# Designing a Helical Binder for a PIN-Family Toxin

## The starting pose

The target is the toxin component of a toxin-antitoxin system, a PIN-family protein from Chryseotalea sp. WA131a. PIN domains are typically RNA-cutting enzymes. The binder is a minibinder of 77 residues.

Target sequence: MMKRNFFVFDTNALISAFLVKNSTSDKAFRKAIERGALAISEAAITEFLEVLWRPKFDAYFTPEERIEIIKEVERYAVTFSASEHINASTDPDDNLFLELALAANADCIISGDPHLRTLHPFRGIPIYSASDFLRLF

Starting binder sequence: PPPPPISEEEYRILFILLSIIAVFIEKGEDLDEAEEILRKLLKKVKSSKSPNPVHKIILITVFEKLLEEAEKKKEER

In silico complex, binder last:
């Protein structure tokens, strides 16, 4: 049986996919769900929901649109329980994505965050920008 | 006796209901009724188990955010 592909998007990469249609982030999201599934965890979805409802996004999303975004993400996601504690990044909000990627045996992490990108590759898991993911995967 | 777990079908039905309630809140219609429904569902969901813990996190968060939106909308009228 062939291994299913799993992709981890950091929070900003995931929200960016819904900000501008046909953006690099949107294309990366669409490619990821075409080639496999999103990996999520309780920590990752908790952060995603908190950021999605920040007031700065009121100009982009109504409450109903936020609900539709959550539906879309959840539709293509598989939940993993991260058990290994990772302290590889100085930003604790980044470590949850490394933990998730290990739990999922993810094919890559998609992130534009320099703190995450400088850890590439993390235990053999590539950390790509959205544009690198589109080119290389 | 422990409350029954939230099934996949119940999660889908609750998410549809949340979408409908969000539309009423956005329009500023039936805000007191929307808040009452949201509070009852939130209480039920908080006391229930879920085989998918992400579903419970999503439901609770969206219920709470919609309650905040409804209260904000009432202040605008």
């Amino acid at each position: 049986m062939m291994k299913r592909n799993f992709f981890v998007f950091d929070t900003n990469a995931l929200i960016s996919a819904f900000l501008v249609k046909n953006s690099t982030s949107d294309k990366a999201f669409r490619k990821a769900i075409e080639r496999g599934a999103l990996a999520i965890s309780e920590a990752a979805i908790t952060e995603f929901l908190e950021v999605l409802w920040r007031p700065k996004f009121d100009a982009y999303f109504t409450p109903e649109e936020r609900i539709e975004i959550i539906k879309e993400v959840e539709r293509y996601a598989v939940t993993f329980s991260a058990s290994e504690h990772i302290n590889a990044s100085t930003d604790p909000d980044d470590n949850l994505f490394l933990e998730l990627a290990l739990a999922a045996n993810a094919d890559c992490i998609i992130s534009g965050d320099p703190h995450l990108r400088t850890l590439h590759p993390f235990r053999g898991i590539p950390i790509y920008s959205a544009s690198d993911f589109l080119r290389l995967f | 006796p422990p409350p029954p777990p939230i099934s996949e079908e119940e999660y889908r039905i609750l998410f549809i209901l949340l979408s409908i309630i969000a539309v009423f809140i956005e329009k500023g219609e039936d805000l007191d009724e929307a808040e009452e429904i949201l509070r009852k569902l939130l209480k039920k969901v908080k006391s229930s188990k879920s085989p998918n813990p992400v579903h419970k996190i999503i439901l609770i968060t969206v219920f709470e955010k919609l309650l905040e939106e409804a209260e904000k909308k009432k202040e605008e009228r």

Every structure and ranking below is computed by a prediction model; none has been tested at the bench.

In the modelled pose, the binder's helices 1 and 3 lie against the target, while helix 2 makes no listed contact. On helix 3, V54, I57, I58 and T61 cover a greasy patch built from the target's I40, I45, L49 and I70. Further along, V62 and K65 meet W53, L66 meets I67, and E69 rests on P63. On helix 1, F15 covers I67, I70 and K71, and R12 forms a salt bridge with E74. Two binder acids sit near target acids: E8 by E74, and E26 by E64.

Each mutant below is compared with the template, the best design so far.

## Around E74, I67 and W53

The first mutant carries Y11H on helix 1 and L66Q on helix 3. It ranks worse, so the template stays. H11 gains a hydrogen bond to E74, which Y11 only grazed, but R12 loses its salt bridge there. Q66 hardly meets I67, which L66 had covered. A polar amide is probably a poor substitute for leucine against isoleucine, though the pair cannot be separated.

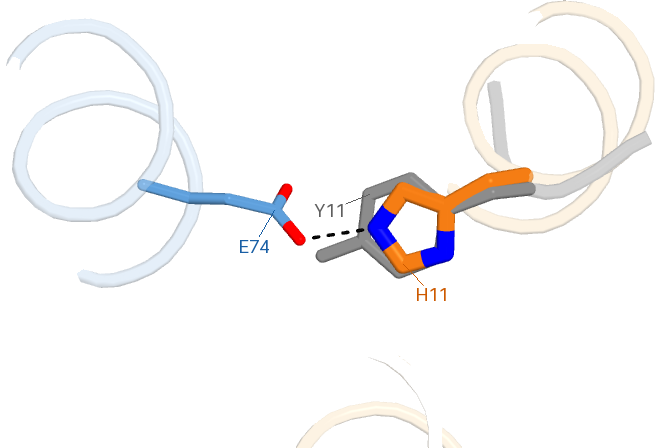
Close-up of Y11H near target residue E74, with the old side chain gray, the new one orange and the target blue. These views use one predicted model apiece and draw its polar contacts as dashes; the text counts only contacts that most of the models share.

The next mutant combines N52L, in the loop before helix 3, with K65Y and L66Y. It is predicted to be strongly deleterious, and the template is kept. N52 grazed T79, K65 lay on W53 and L66 on I67; none of the replacements is placed reliably. Two bulky aromatic rings side by side may be hard to fit here, but without a trustworthy pose the cause stays open.

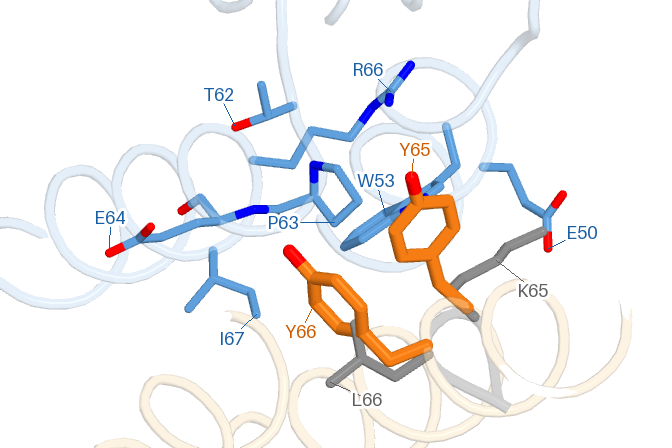
Close-up of K65Y and L66Y, laid onto the earlier design's pose, near target residues W53, P63 and I67.

K65T is tried alone. This mutant is expected to be a weaker binder, and the template does not change. T65 still touches W53, but V62 no longer does. Threonine is shorter than lysine and carries no charge, so it likely covers the tryptophan less well.

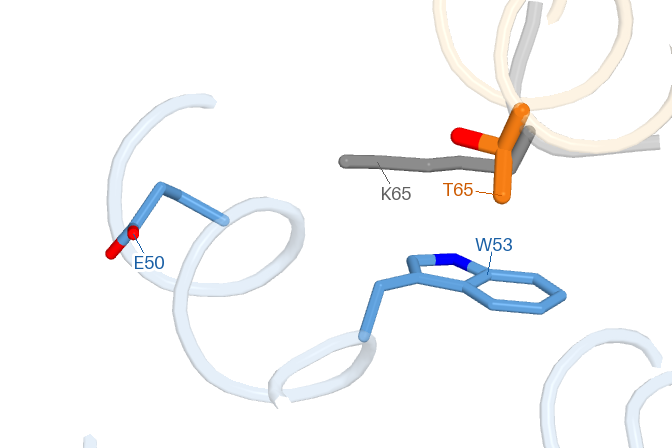
Close-up of K65T near target residues E50 and W53.

Now three mutations come together: F15L and A22H on helix 1, and L66I on helix 3. The mutant ranks worse and is set aside. L15 keeps K71 but loses I67 and I70, and I66 only brushes I67. H22 gains a hydrogen bond to E64 and contact with P63. The likely problem is lost greasy cover over I67, although no single mutation can be blamed.

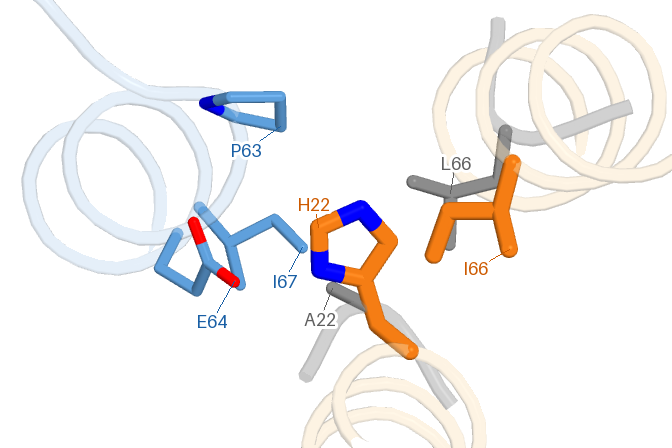
Close-up of A22H and L66I near target residues P63, E64 and I67.

## The greasy patch at I45 and its acidic edge

V54L and I57R both fall on helix 3. Together they are predicted to be deleterious, leaving the template in place. R57 forms a salt bridge with E42, but gives up the contact I57 had with I45. L54 keeps I40 and I45 and loses T79, while R12's salt bridge with E74 also disappears. One new charge pair seemingly does not repay these losses.

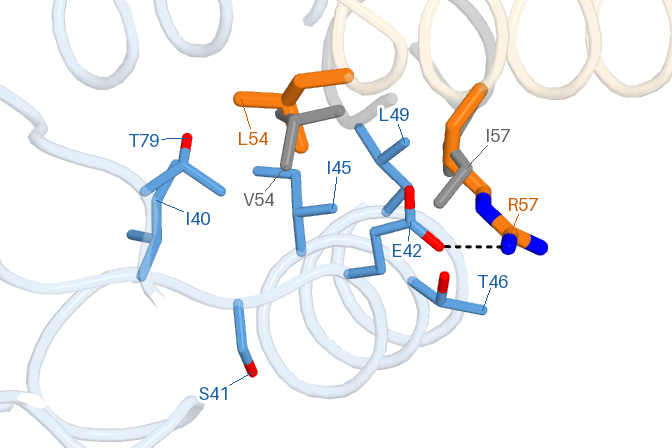
Close-up of V54L and I57R near target residues I40, E42, I45 and T79.

The following mutant joins L18F on helix 1 to I58L and E69A on helix 3. It ranks far worse, and the template carries on. Two contacts look fuller: F18 now sits on I67, and L58 adds L49 to the I45, I70 and E74 that I58 already touched. A69, however, has no steady partner where E69 lay on P63. Alanine is probably too small to reach, but that alone hardly explains so large a drop.

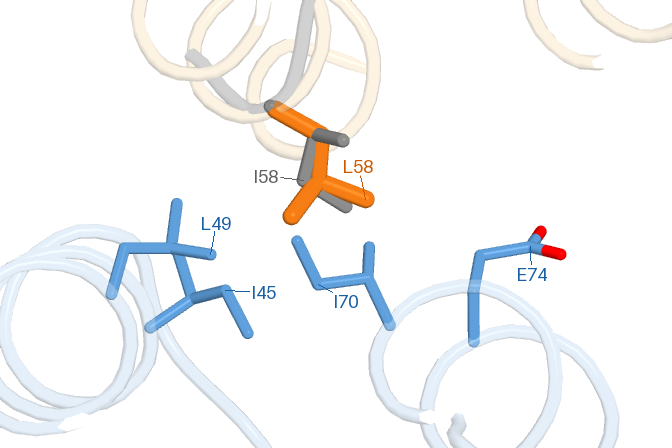
Close-up of I58L near target residues I45, L49, I70 and E74.

## Helix 1 beside E64 and E68

E26Y acts near the end of helix 1. This mutant is predicted to be neutral, so the template remains. E26 touched T62 and sat uncomfortably near E64, an acid like itself. Y26 covers T62 and P63 without that charge clash. The relief may be offset by something the contacts do not show.

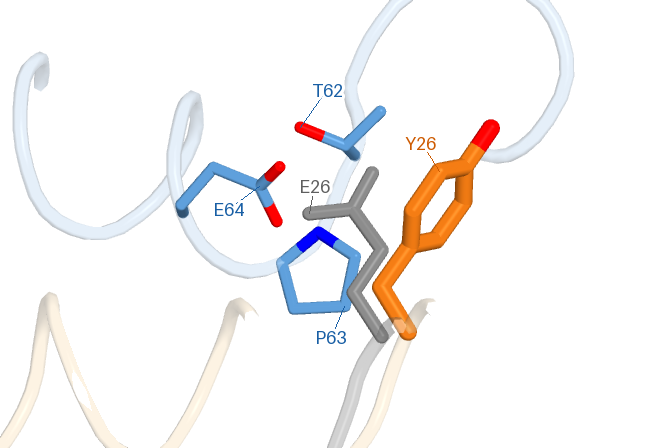
Close-up of E26Y near target residues T62, P63 and E64.

S19K sits mid-helix, where S19 only grazes I67 and E68. The mutant ranks better and becomes the new template. K19 lies against I67 and forms a salt bridge with E68. It also comes near K71, a like charge, and R12 loses its salt bridge with E74. The gain plausibly comes from a long, positive side chain meeting an acid.

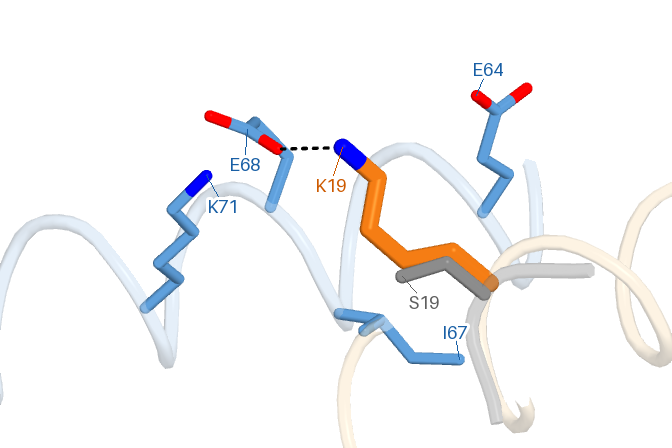
Close-up of S19K near target residues E64, I67, E68 and K71.

## W53, I45 and E42 revisited

On this template, K65T returns, paired with I6M in the loop before helix 1. The pair is expected to be a far weaker binder, and the template holds. Neither I6 nor M6 has a steady target contact. As before, T65 stays on W53 while V62 leaves it. The shorter, uncharged residue again looks unhelpful, but the contacts do not reveal what I6M contributes.

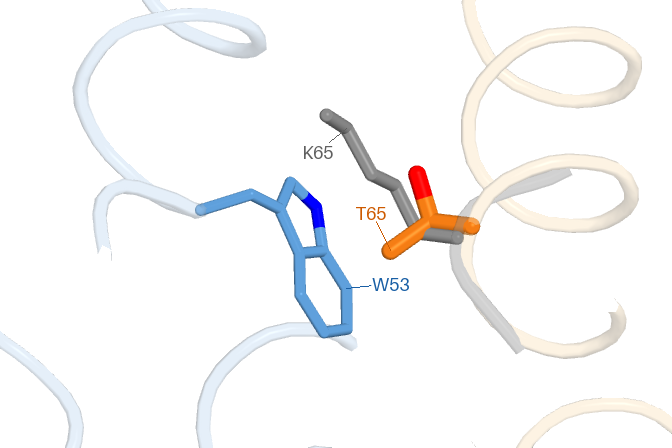
Close-up of K65T, here tried with I6M, near target residue W53.

E26Y also returns, now with I58H and K65F on helix 3. The result is predicted to be highly deleterious, and the template is unchanged. E26 lay on P63, I58 on I45, I70 and E74, and K65 on W53; the new side chains have no dependable placement. Histidine is more polar than isoleucine and may suit the greasy I45 and I70 poorly, but the trio cannot be untangled.

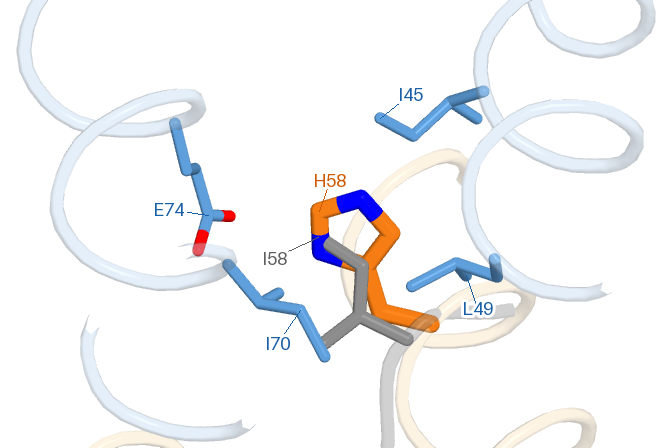
Close-up of I58H near target residues I45, L49, I70 and E74.

F15W and K65R form the next mutant. It ranks worse and is not carried forward. W15 touches the same I67, I70 and K71 as F15, and R65 stays on W53 as K65 did. The contacts therefore offer no explanation; the larger ring of tryptophan may simply fit less comfortably.

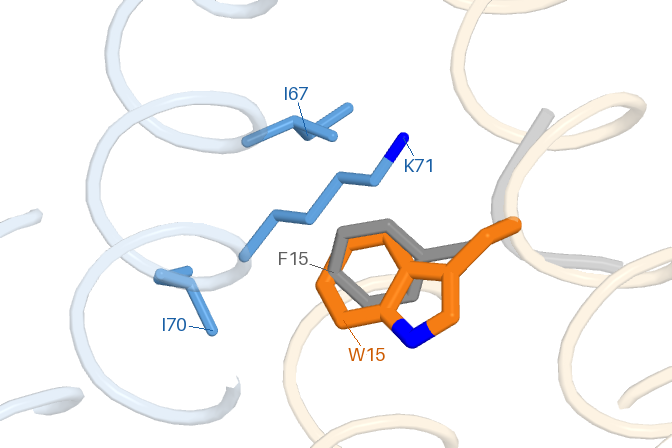
Close-up of F15W near target residues I67, I70 and K71.

P53K stands at the start of helix 3, facing E42. The mutant is predicted to be neutral, and the template stands. K53 still touches E42, yet no salt bridge is modelled despite the opposite charges. Y11 gains a hydrogen bond to E74, while V54 loses I40 and H55 loses some of its contact with E74. These small shifts may cancel out.

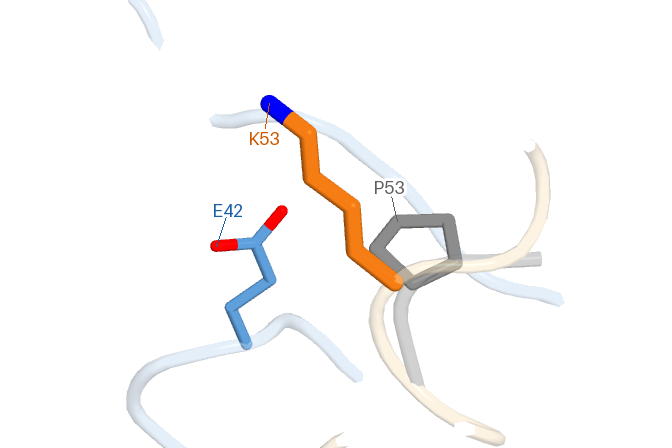
Close-up of P53K near target residue E42.

## Both helices, from P63 to E74

Y11F on helix 1 is combined with K65R and E69L on helix 3. This mutant is expected to be a stronger binder and becomes the template. F11 rests against E74, which Y11 only grazed, and R12 recovers its salt bridge there. R65 keeps W53, although V62 loses it. L69 keeps P63 and removes an acid that sat near the target's D58. Relief of that repulsion is a reasonable guess, but credit belongs to the trio.

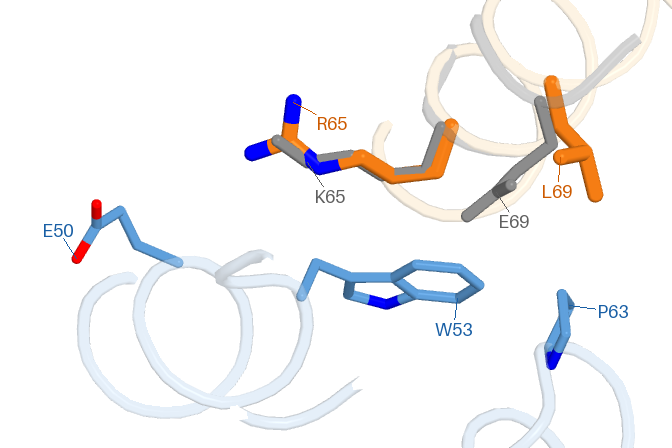
Close-up of E69L and K65R near target residues E50, W53 and P63.

K19F and I57Y come next, one on each helix. Together they rank far worse, so the template is retained. F19 touches E64 and E68 but gives up I67 and the salt bridge with E68. Y57 merely grazes L49, where I57 had covered E42 and I45. An aromatic ring cannot replace lysine's charge beside an acid, which may be part of the loss.

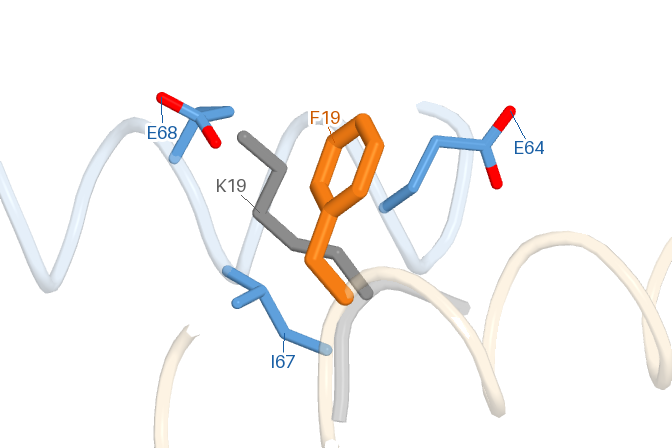
Close-up of K19F near target residues E64, I67 and E68.

E71D shortens an acidic side chain near the end of helix 3. The mutant is predicted to be neutral, and the template persists. Neither E71 nor D71 has a steady target contact, and the charge is the same, so little change is unsurprising.

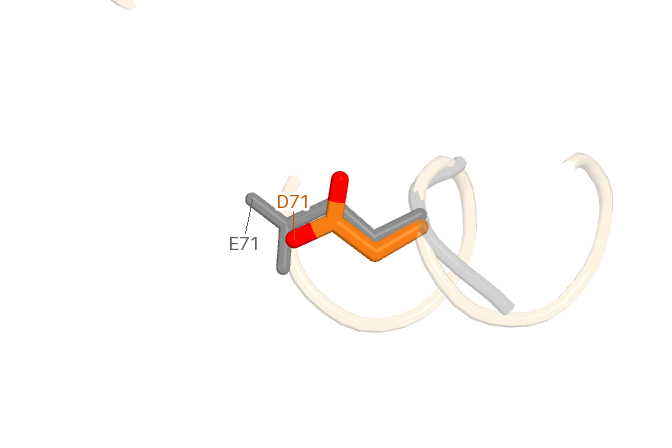
Close-up of E71D, with no target residue close enough to be drawn.

E26I, P53T and I57L are tested together. The mutant ranks worse and is dropped. I26 keeps P63 and removes the like charge near E64, and T53 gains a hydrogen bond to E42. But L57 loses I45, and A22 loses P63. The weaker cover of I45 is a plausible cost, shared among three mutations.

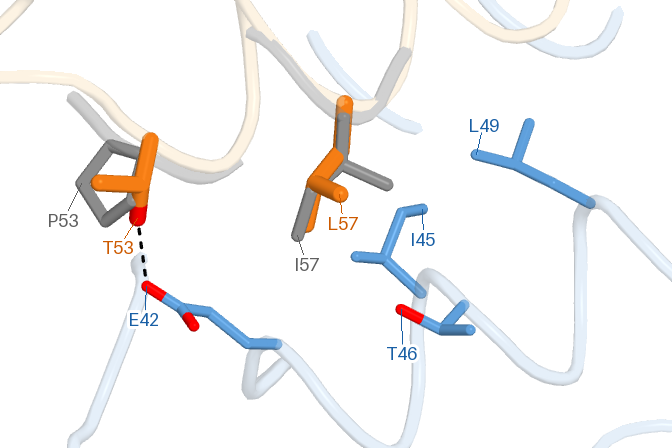
Close-up of I57L and P53T near target residues E42, I45, T46 and L49.

F15M and E26R both lie on helix 1. The pair is predicted to be beneficial and becomes the template. M15 keeps I70, gains K71 and gives up I67. R26 touches T62, P63 and E64, forming a salt bridge with E64 where E26 had faced a like charge. R12 loses its own salt bridge with E74. The charge reversal beside E64 is the likelier source of the gain, but the two were not tried apart.

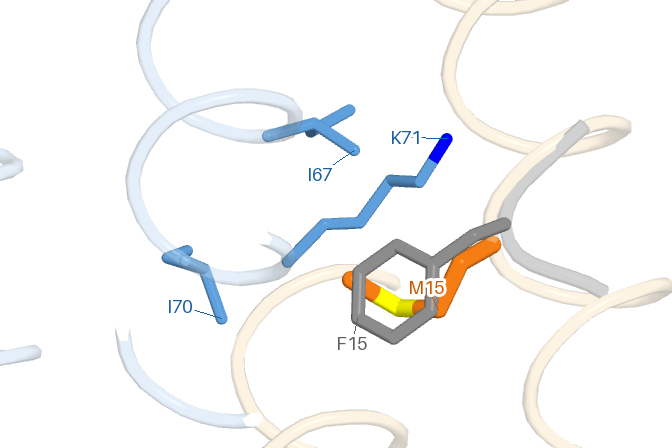
Close-up of F15M near target residues I67, I70 and K71.

V23A and V62T trim one residue on each helix. The mutant ranks about level, and the template is not replaced. A23 only grazes E64, which V23 touched, while T62 stays on I67. Both sites seem to tolerate the change, at least as a pair.

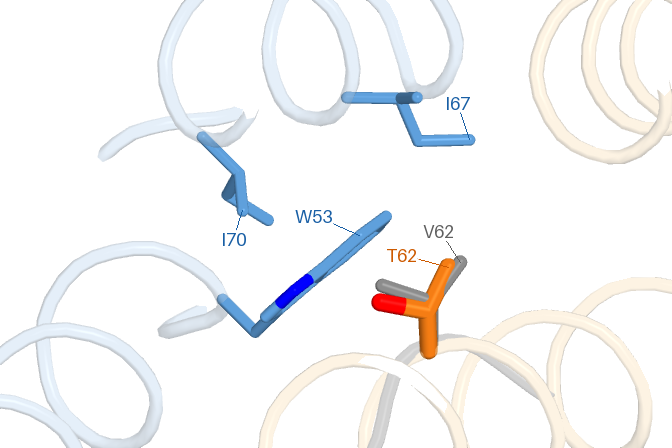
Close-up of V62T near target residues W53, I67 and I70.

## The finished interface

The best design is therefore the template carrying S19K, Y11F, K65R, E69L, F15M and E26R. It ranks far better than the starting design, and its interface is modelled with confidence, though whether it binds remains unknown.

Final binder sequence: PPPPPISEEEFRILMILLKIIAVFIRKGEDLDEAEEILRKLLKKVKSSKSPNPVHKIILITVFERLLELAEKKKEER

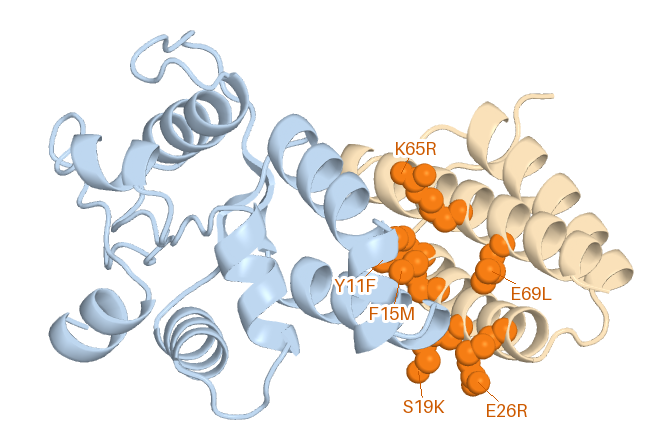
The whole final complex, with the target pale blue, the binder pale orange, and the side chains that differ from the start shown as orange spheres.

## What this target wants from a binder

The predictions favor greasy side chains on helix 3 facing I40, I45, I67 and I70. The binder's V54, I57, I58 and L66 serve there, and every mutant that altered one of them ranks worse, though always in company with other mutations.

Helix 1 faces acids, and the predictions favor positive charge opposite them. The clearest case is K19 beside E68, since S19K was tested alone. R26 beside E64 fits the same idea but arrived with F15M. An uncharged tyrosine at 26 was merely neutral by itself.

At position 65, facing W53, a long, positive residue looks best. Threonine alone ranks worse, and the aromatic replacements appeared only in failing combinations. Arginine occurs in both a better and a worse mutant, so its edge over lysine is unproven. L69 against P63 and F11 against E74 are favored only as part of their shared trio, and M15 only as part of its pair.

Position 53 accepts lysine, and position 71 accepts aspartate, with little predicted effect. What to avoid is binder acids near the target's E64 or D58, polar or poorly fitting residues over I45 and I67, and trading greasy cover for a single new polar contact.